Q: The target is a DUF3107 family protein from Corynebacterium: MSVDIKIGFVGSQRELAIASREERDALNNKISAALTADGESVLELDDTVGHRYLIRTSRIAWVEVGEGHSRQVGFIGN

The starting minibinder is: SNKNAIFLAELERYPVVRELWEEFVKLMKEGFKKGESIEEILKKFKKLYEKYKGKMSEHQRKLYISIMRYNAENEKNPKYKKLGFLAVKYLESQ

A: All structures and outcomes here are computational predictions, not laboratory measurements.

Q: What does changing the binder's glutamate 10 to alanine do?

A: The mutant is expected to be a far weaker binder and is dropped. Glu10, in a loop, only grazes target Thr57, which doesn't explain why the mutant has no reliable pose.

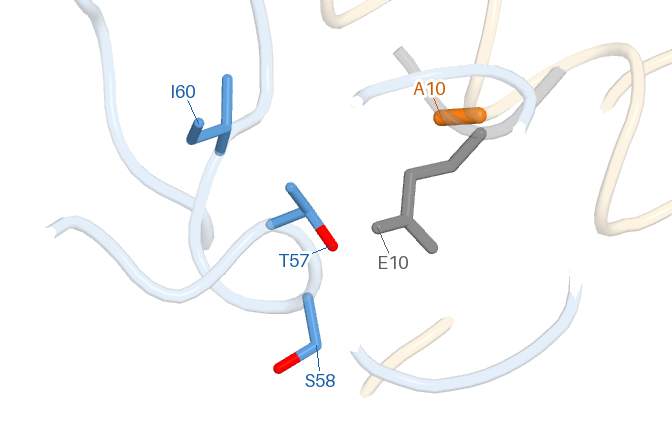
Glutamate 10 to alanine, overlaid on the earlier pose near target Thr57, Ser58 and Ile60, with the old side chain gray, the new orange and the target blue. Here and below, any dashes link polar atoms that lie close in one sampled model; the text follows the consensus of the predictions, so the two can differ.

Q: What about leucine 8 to glycine, tryptophan 21 to phenylalanine and lysine 62 to glutamate?

A: A stronger binder is expected, and this becomes the working design. In the first helix, Phe21 still rests against target Phe75, and binder Val25 joins it, perhaps because the smaller ring leaves room. Binder Tyr70 also reaches target Glu64. Strand position 8 and third-helix position 62 remain marginal contacts, but no single mutation can be credited.

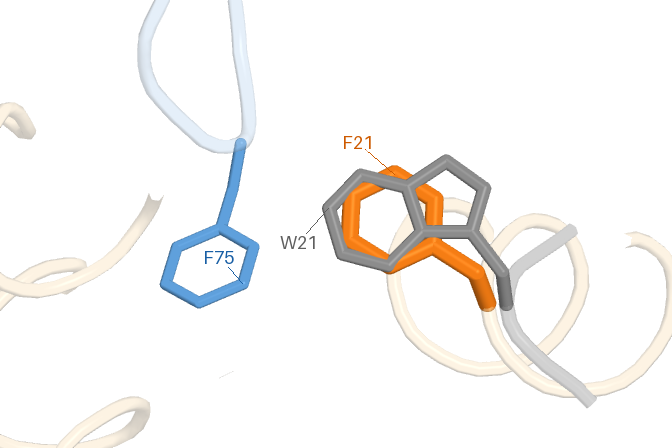
Tryptophan 21 to phenylalanine, beside target Phe75.

Q: And lysine 3 to tyrosine, arginine 13 to histidine and asparagine 71 to threonine?

A: Predicted binding is about the same, so none is kept. In the binder's loops, Tyr3 gains target Gly68 and Arg71, while His13 hydrogen-bonds to the target backbone at Leu35 through Ala37 instead of Gly39. Thr71 preserves the old contacts. Losing the backbone bond from binder Ala5 to target Val65 may offset the gains.

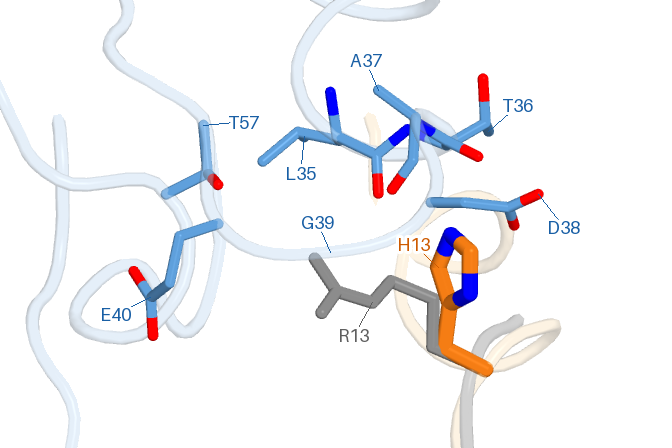
Arginine 13 to histidine, near target Leu35, Thr36, Ala37 and Gly39.

Q: How do isoleucine 6 to serine and glutamate 12 to aspartate fare?

A: They are expected to give a much weaker binder and are discarded. In the working design, strand residue Ile6 lies against target Glu64 and Val73, and loop residue Glu12 against target Thr36. The mutant cannot be placed confidently, leaving the cause unclear.

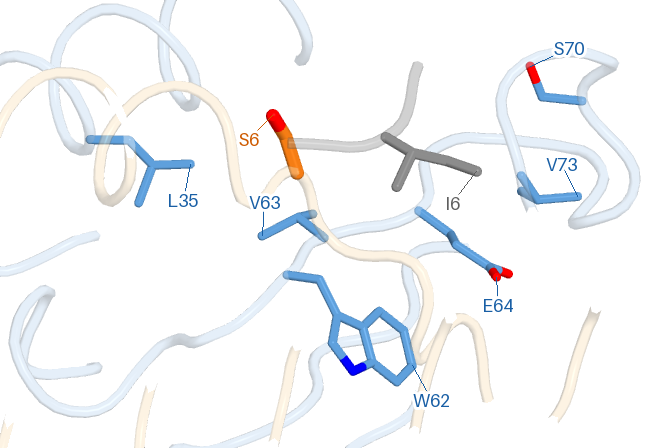
Isoleucine 6 to serine, overlaid on the earlier pose near target Glu64 and Val73.

Q: What of phenylalanine 7 to leucine, phenylalanine 21 to methionine and tyrosine 80 to leucine?

A: This is expected to be a weaker binder, so the working design stands. Strand residue 7 leaves target Ile31, Ser32 and Leu35 for Trp62, and binder residues 21 and 25 lose target Phe75. Leu80, in the fourth helix, retains target Ile76. Reduced hydrophobic burial is a plausible cause.

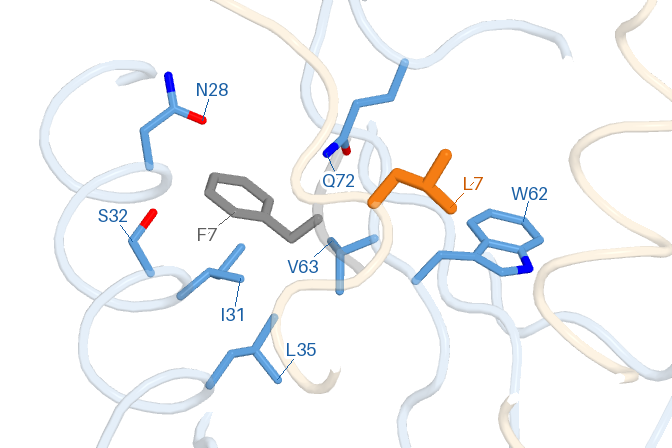
Phenylalanine 7 to leucine, among target Ile31, Ser32, Leu35 and Trp62.

Q: And phenylalanine 7 to valine, histidine 59 to phenylalanine and glutamate 62 to lysine?

A: A far weaker binder is expected, with no dependable pose, and it is set aside. His59, in the third helix, hydrogen-bonds to the backbone of target Ser58, which a phenylalanine side chain cannot do. That may contribute, as may the other two mutations.

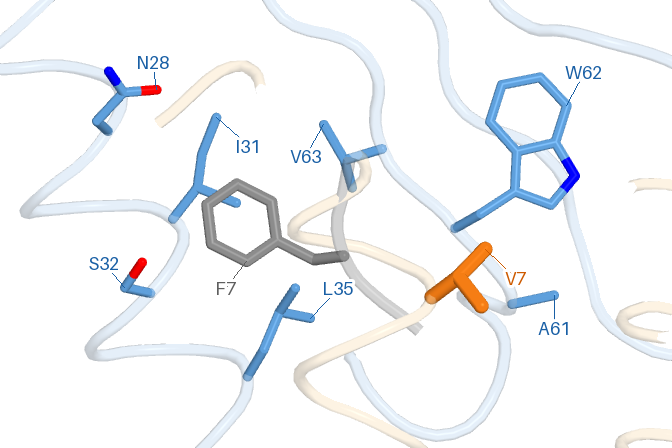
Phenylalanine 7 to valine, overlaid on the earlier pose near target Ile31, Ser32 and Leu35.

Q: What follows from glutamate 62 to aspartate with arginine 69 to valine?

A: The pair is expected to make a much weaker binder and isn't kept. Glu62 skims target Val10 and Gly11, while Arg69 lies against target Gln13; the mutant has no trustworthy pose. Both replacements favor helices less, so they might unsettle the third helix.

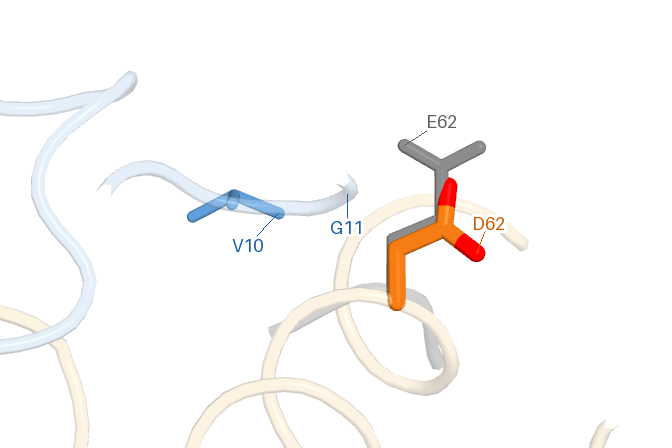
Glutamate 62 to aspartate, near target Val10 and Gly11.

Q: How about isoleucine 6 to alanine, glutamate 10 to alanine and asparagine 71 to phenylalanine?

A: Expect a weaker binder, leaving the working design unchanged. Ala6 gives up packing against target Glu64 and Val73, Ala10 makes only faint contact, and Phe71, in the third helix, trades target Gly74 and Phe75 for Ile76. Backbone bonds to target Val63 and Val65 disappear, suggesting looser strand pairing.

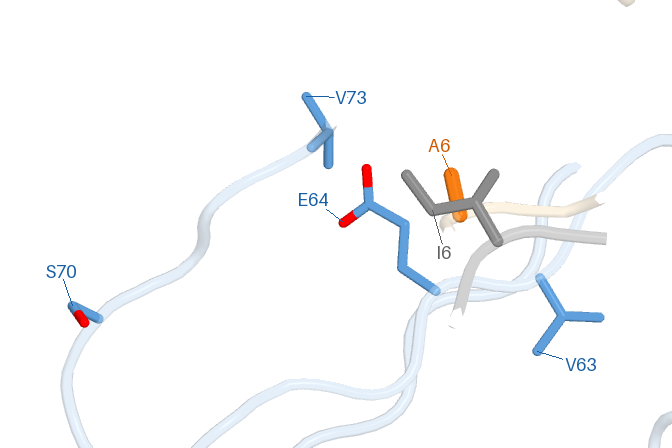
Isoleucine 6 to alanine, near target Val63, Glu64 and Val73.

Q: And asparagine 74 to aspartate with glutamate 75 to glutamine?

A: This mutant is predicted to be a weaker binder and is dropped. Where the third helix ends, residue 74 loses target Val73, and residue 75 loses its hydrogen bonds to the backbone of target Phe75 and Ile76. Binder Phe24, Val25 and Met28 also lose target Phe75, so the original pair may hold the target's tail against them.

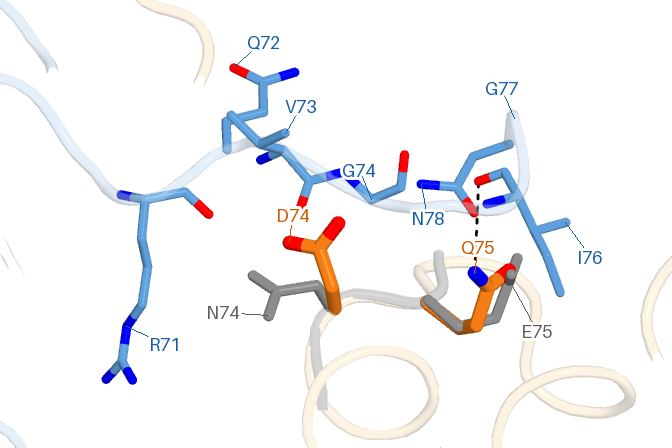
Asparagine 74 to aspartate and glutamate 75 to glutamine, near target Val73, Ile76 and Asn78.

Q: What about glutamate 10 to alanine, leucine 11 to glutamate and lysine 51 to glutamate?

A: Together they are expected to make a stronger binder, and all are carried forward. Ala10 now nestles against target Ala61 and bonds to its backbone, while binder Gly8 pairs with target Val63. Binder Ala9 and Phe7 make those bonds in the starting design, so the strand seems to slide by one residue. Neither loop position 11 nor second-helix position 51 makes steady contact, yet context evidently matters, given how Ala10 fares alone.

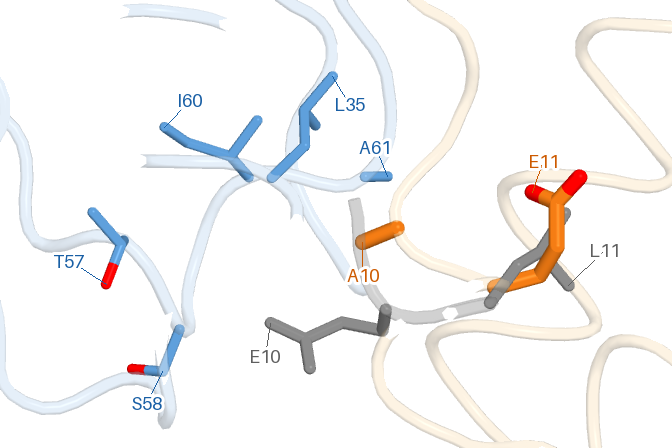
Glutamate 10 to alanine and leucine 11 to glutamate, near target Leu35, Ile60 and Ala61.

Q: What does glutamate 12 to aspartate do by itself?

A: A stronger binder is expected, so Asp12 enters the working design. Either side chain only brushes target Thr36, but binder Ile6, Phe7 and Ala10 gain packing with target Val65, Glu64 and Leu35, respectively. The shorter loop residue may help the strand settle.

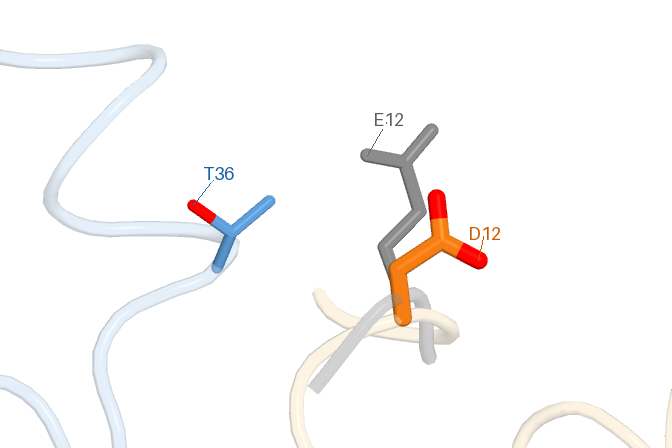
Glutamate 12 to aspartate, beside target Thr36.

Q: And lysine 3 to histidine with alanine 10 to glycine?

A: That is expected to be a far weaker binder, and neither is kept. His3 gains a backbone hydrogen bond to target Arg24, but Gly10 loses the packing against target Leu35 and Ala61 and the bond to the latter. Binder Ile6 also releases target Val65. Alanine's methyl group and stiffer backbone may anchor this pairing.

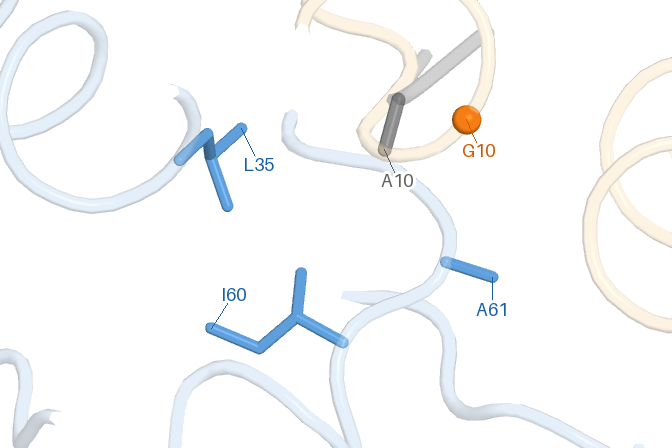
Alanine 10 to glycine, near target Leu35, Ile60 and Ala61.

Q: How does phenylalanine 7 to valine fare alone?

A: Expected binding is essentially unchanged, and Phe7 stays. Valine keeps target Glu64 and Val73 while losing His69. Position 7 no longer packs against the target's helix, and its ring appears dispensable here.

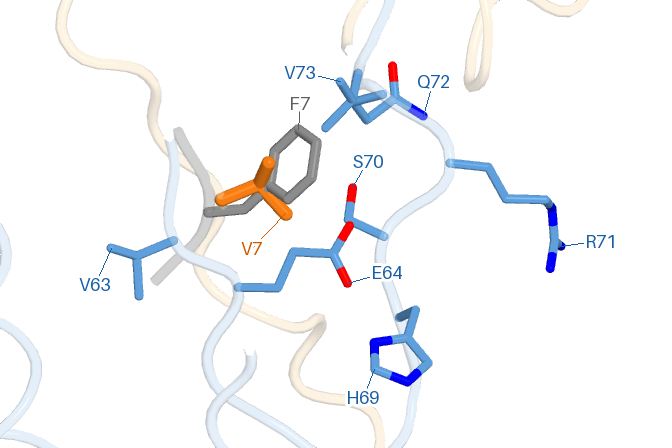
Phenylalanine 7 to valine, near target Glu64, His69 and Val73.

Q: What of glutamate 11 to alanine, valine 25 to isoleucine and glutamate 62 to asparagine?

A: The prediction is a weaker binder, so the working design holds. Local contacts don't explain it: Ile25 still meets target Phe75, and the other two sites still touch little or nothing. Elsewhere, the strand loses backbone bonds to target Val63 and Val65, suggesting an indirect effect.

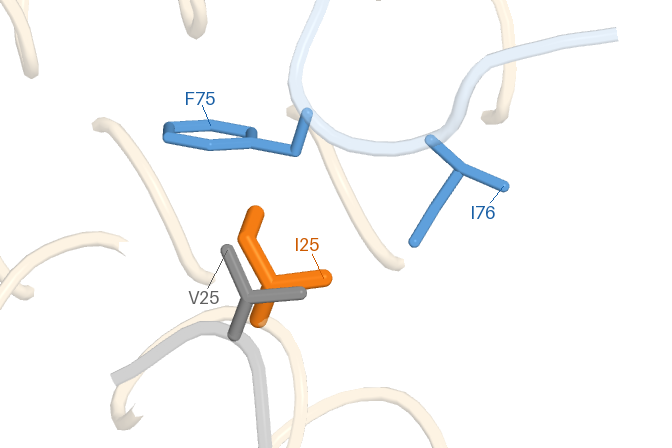
Valine 25 to isoleucine, beside target Phe75 and Ile76.

Q: And isoleucine 6 to serine with asparagine 71 to histidine?

A: This mutant is expected to be a stronger binder and becomes the working design. His71 keeps target Gly74 and Phe75 and adds a hydrogen bond to the Gly74 backbone, possibly securing the tail. Ser6 sheds packing against target Ile31 and Val65 but retains Asn28 and the backbone bond to Val65. Neither mutation's share is isolated.

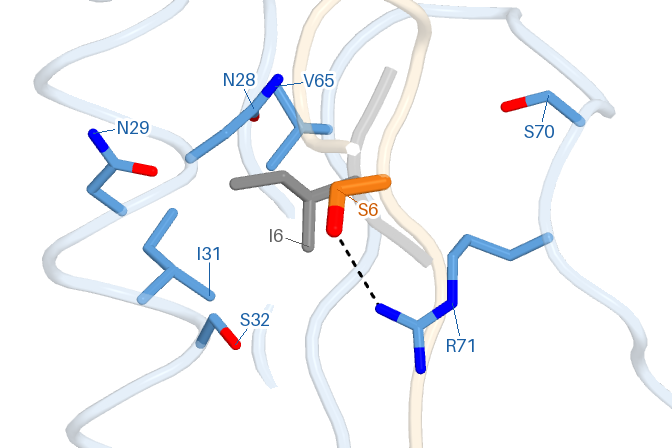
Isoleucine 6 to serine, near target Asn28, Ile31 and Val65.

Q: What about phenylalanine 21 to methionine with arginine 69 to isoleucine?

A: A comparable binder is expected, and neither is adopted. Met21 maintains hydrophobic contact with target Pha75 this time. Ile69 loses target Gln13, while binder Ala10 regains packing with target Ala61, perhaps compensating.

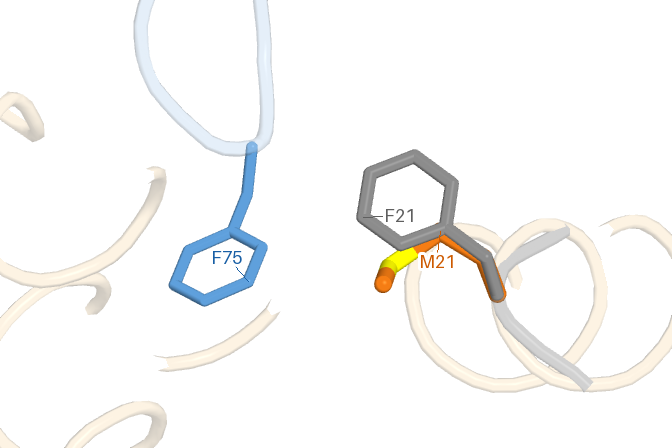
Phenylalanine 21 to methionine, beside target Phe75.

Q: And phenylalanine 24 to tyrosine, methionine 28 to valine and serine 66 to lysine?

A: They are expected to yield a far weaker binder, lacking a reliable pose, and are discarded. First-helix Phe24 and Met28 cradle target Phe75, while third-helix Ser66 hydrogen-bonds to the backbone of target Gly11. An added hydroxyl and a shorter side chain could spoil that pocket, or lysine could crowd the target's loop.

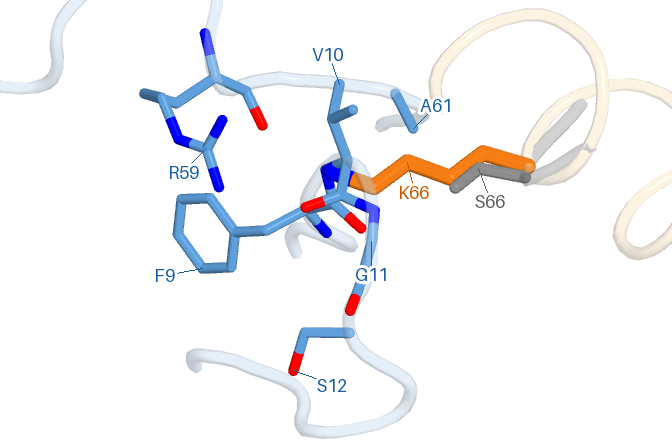
Serine 66 to lysine, overlaid on the earlier pose near target Val10, Gly11 and Ser12.

Q: Which design comes out best overall?

A: The one carrying Ser6, Gly8, Ala10, Glu11, Asp12, Phe21, Glu51, Glu62 and His71, expected to be a far stronger binder than the start: SNKNASFGAAEDRYPVVRELFEEFVKLMKEGFKKGESIEEILKKFKKLYEEYKGKMSEHQRELYISIMRYHAENEKNPKYKKLGFLAVKYLESQ

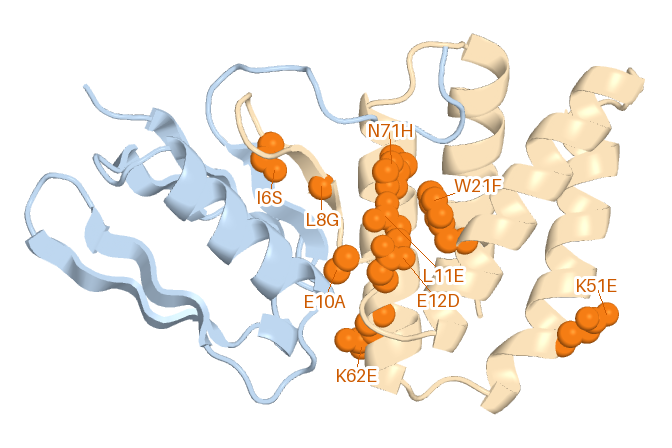
The final complex, with the target pale blue, the binder pale orange and side chains that differ from the start as orange spheres.

Q: What does this target want from a binder?

A: The predictions favor a hydrophobic pocket for target Phe75 and Ile76, built around binder Phe21, Phe24, Val25 and Met28, with polar His71 and Glu75 bonding to the tail's backbone and Asn74 alongside. They also favor small residues at binder positions 6, 8 and 10, pairing with target Val65, Val63 and Ala61. Binder His59 and Ser66 supply further hydrogen bonds, and aromatic Tyr70 covers target Trp62.

They disfavor combinations that put glycine at position 10, replace Asn74 and Glu75 or Phe24 and Met28, or loosen the strand pairing. Mutations around the strand need judging in context, since Ser6, Ala10 and Asp12 each appear in both weaker and stronger predicted binders.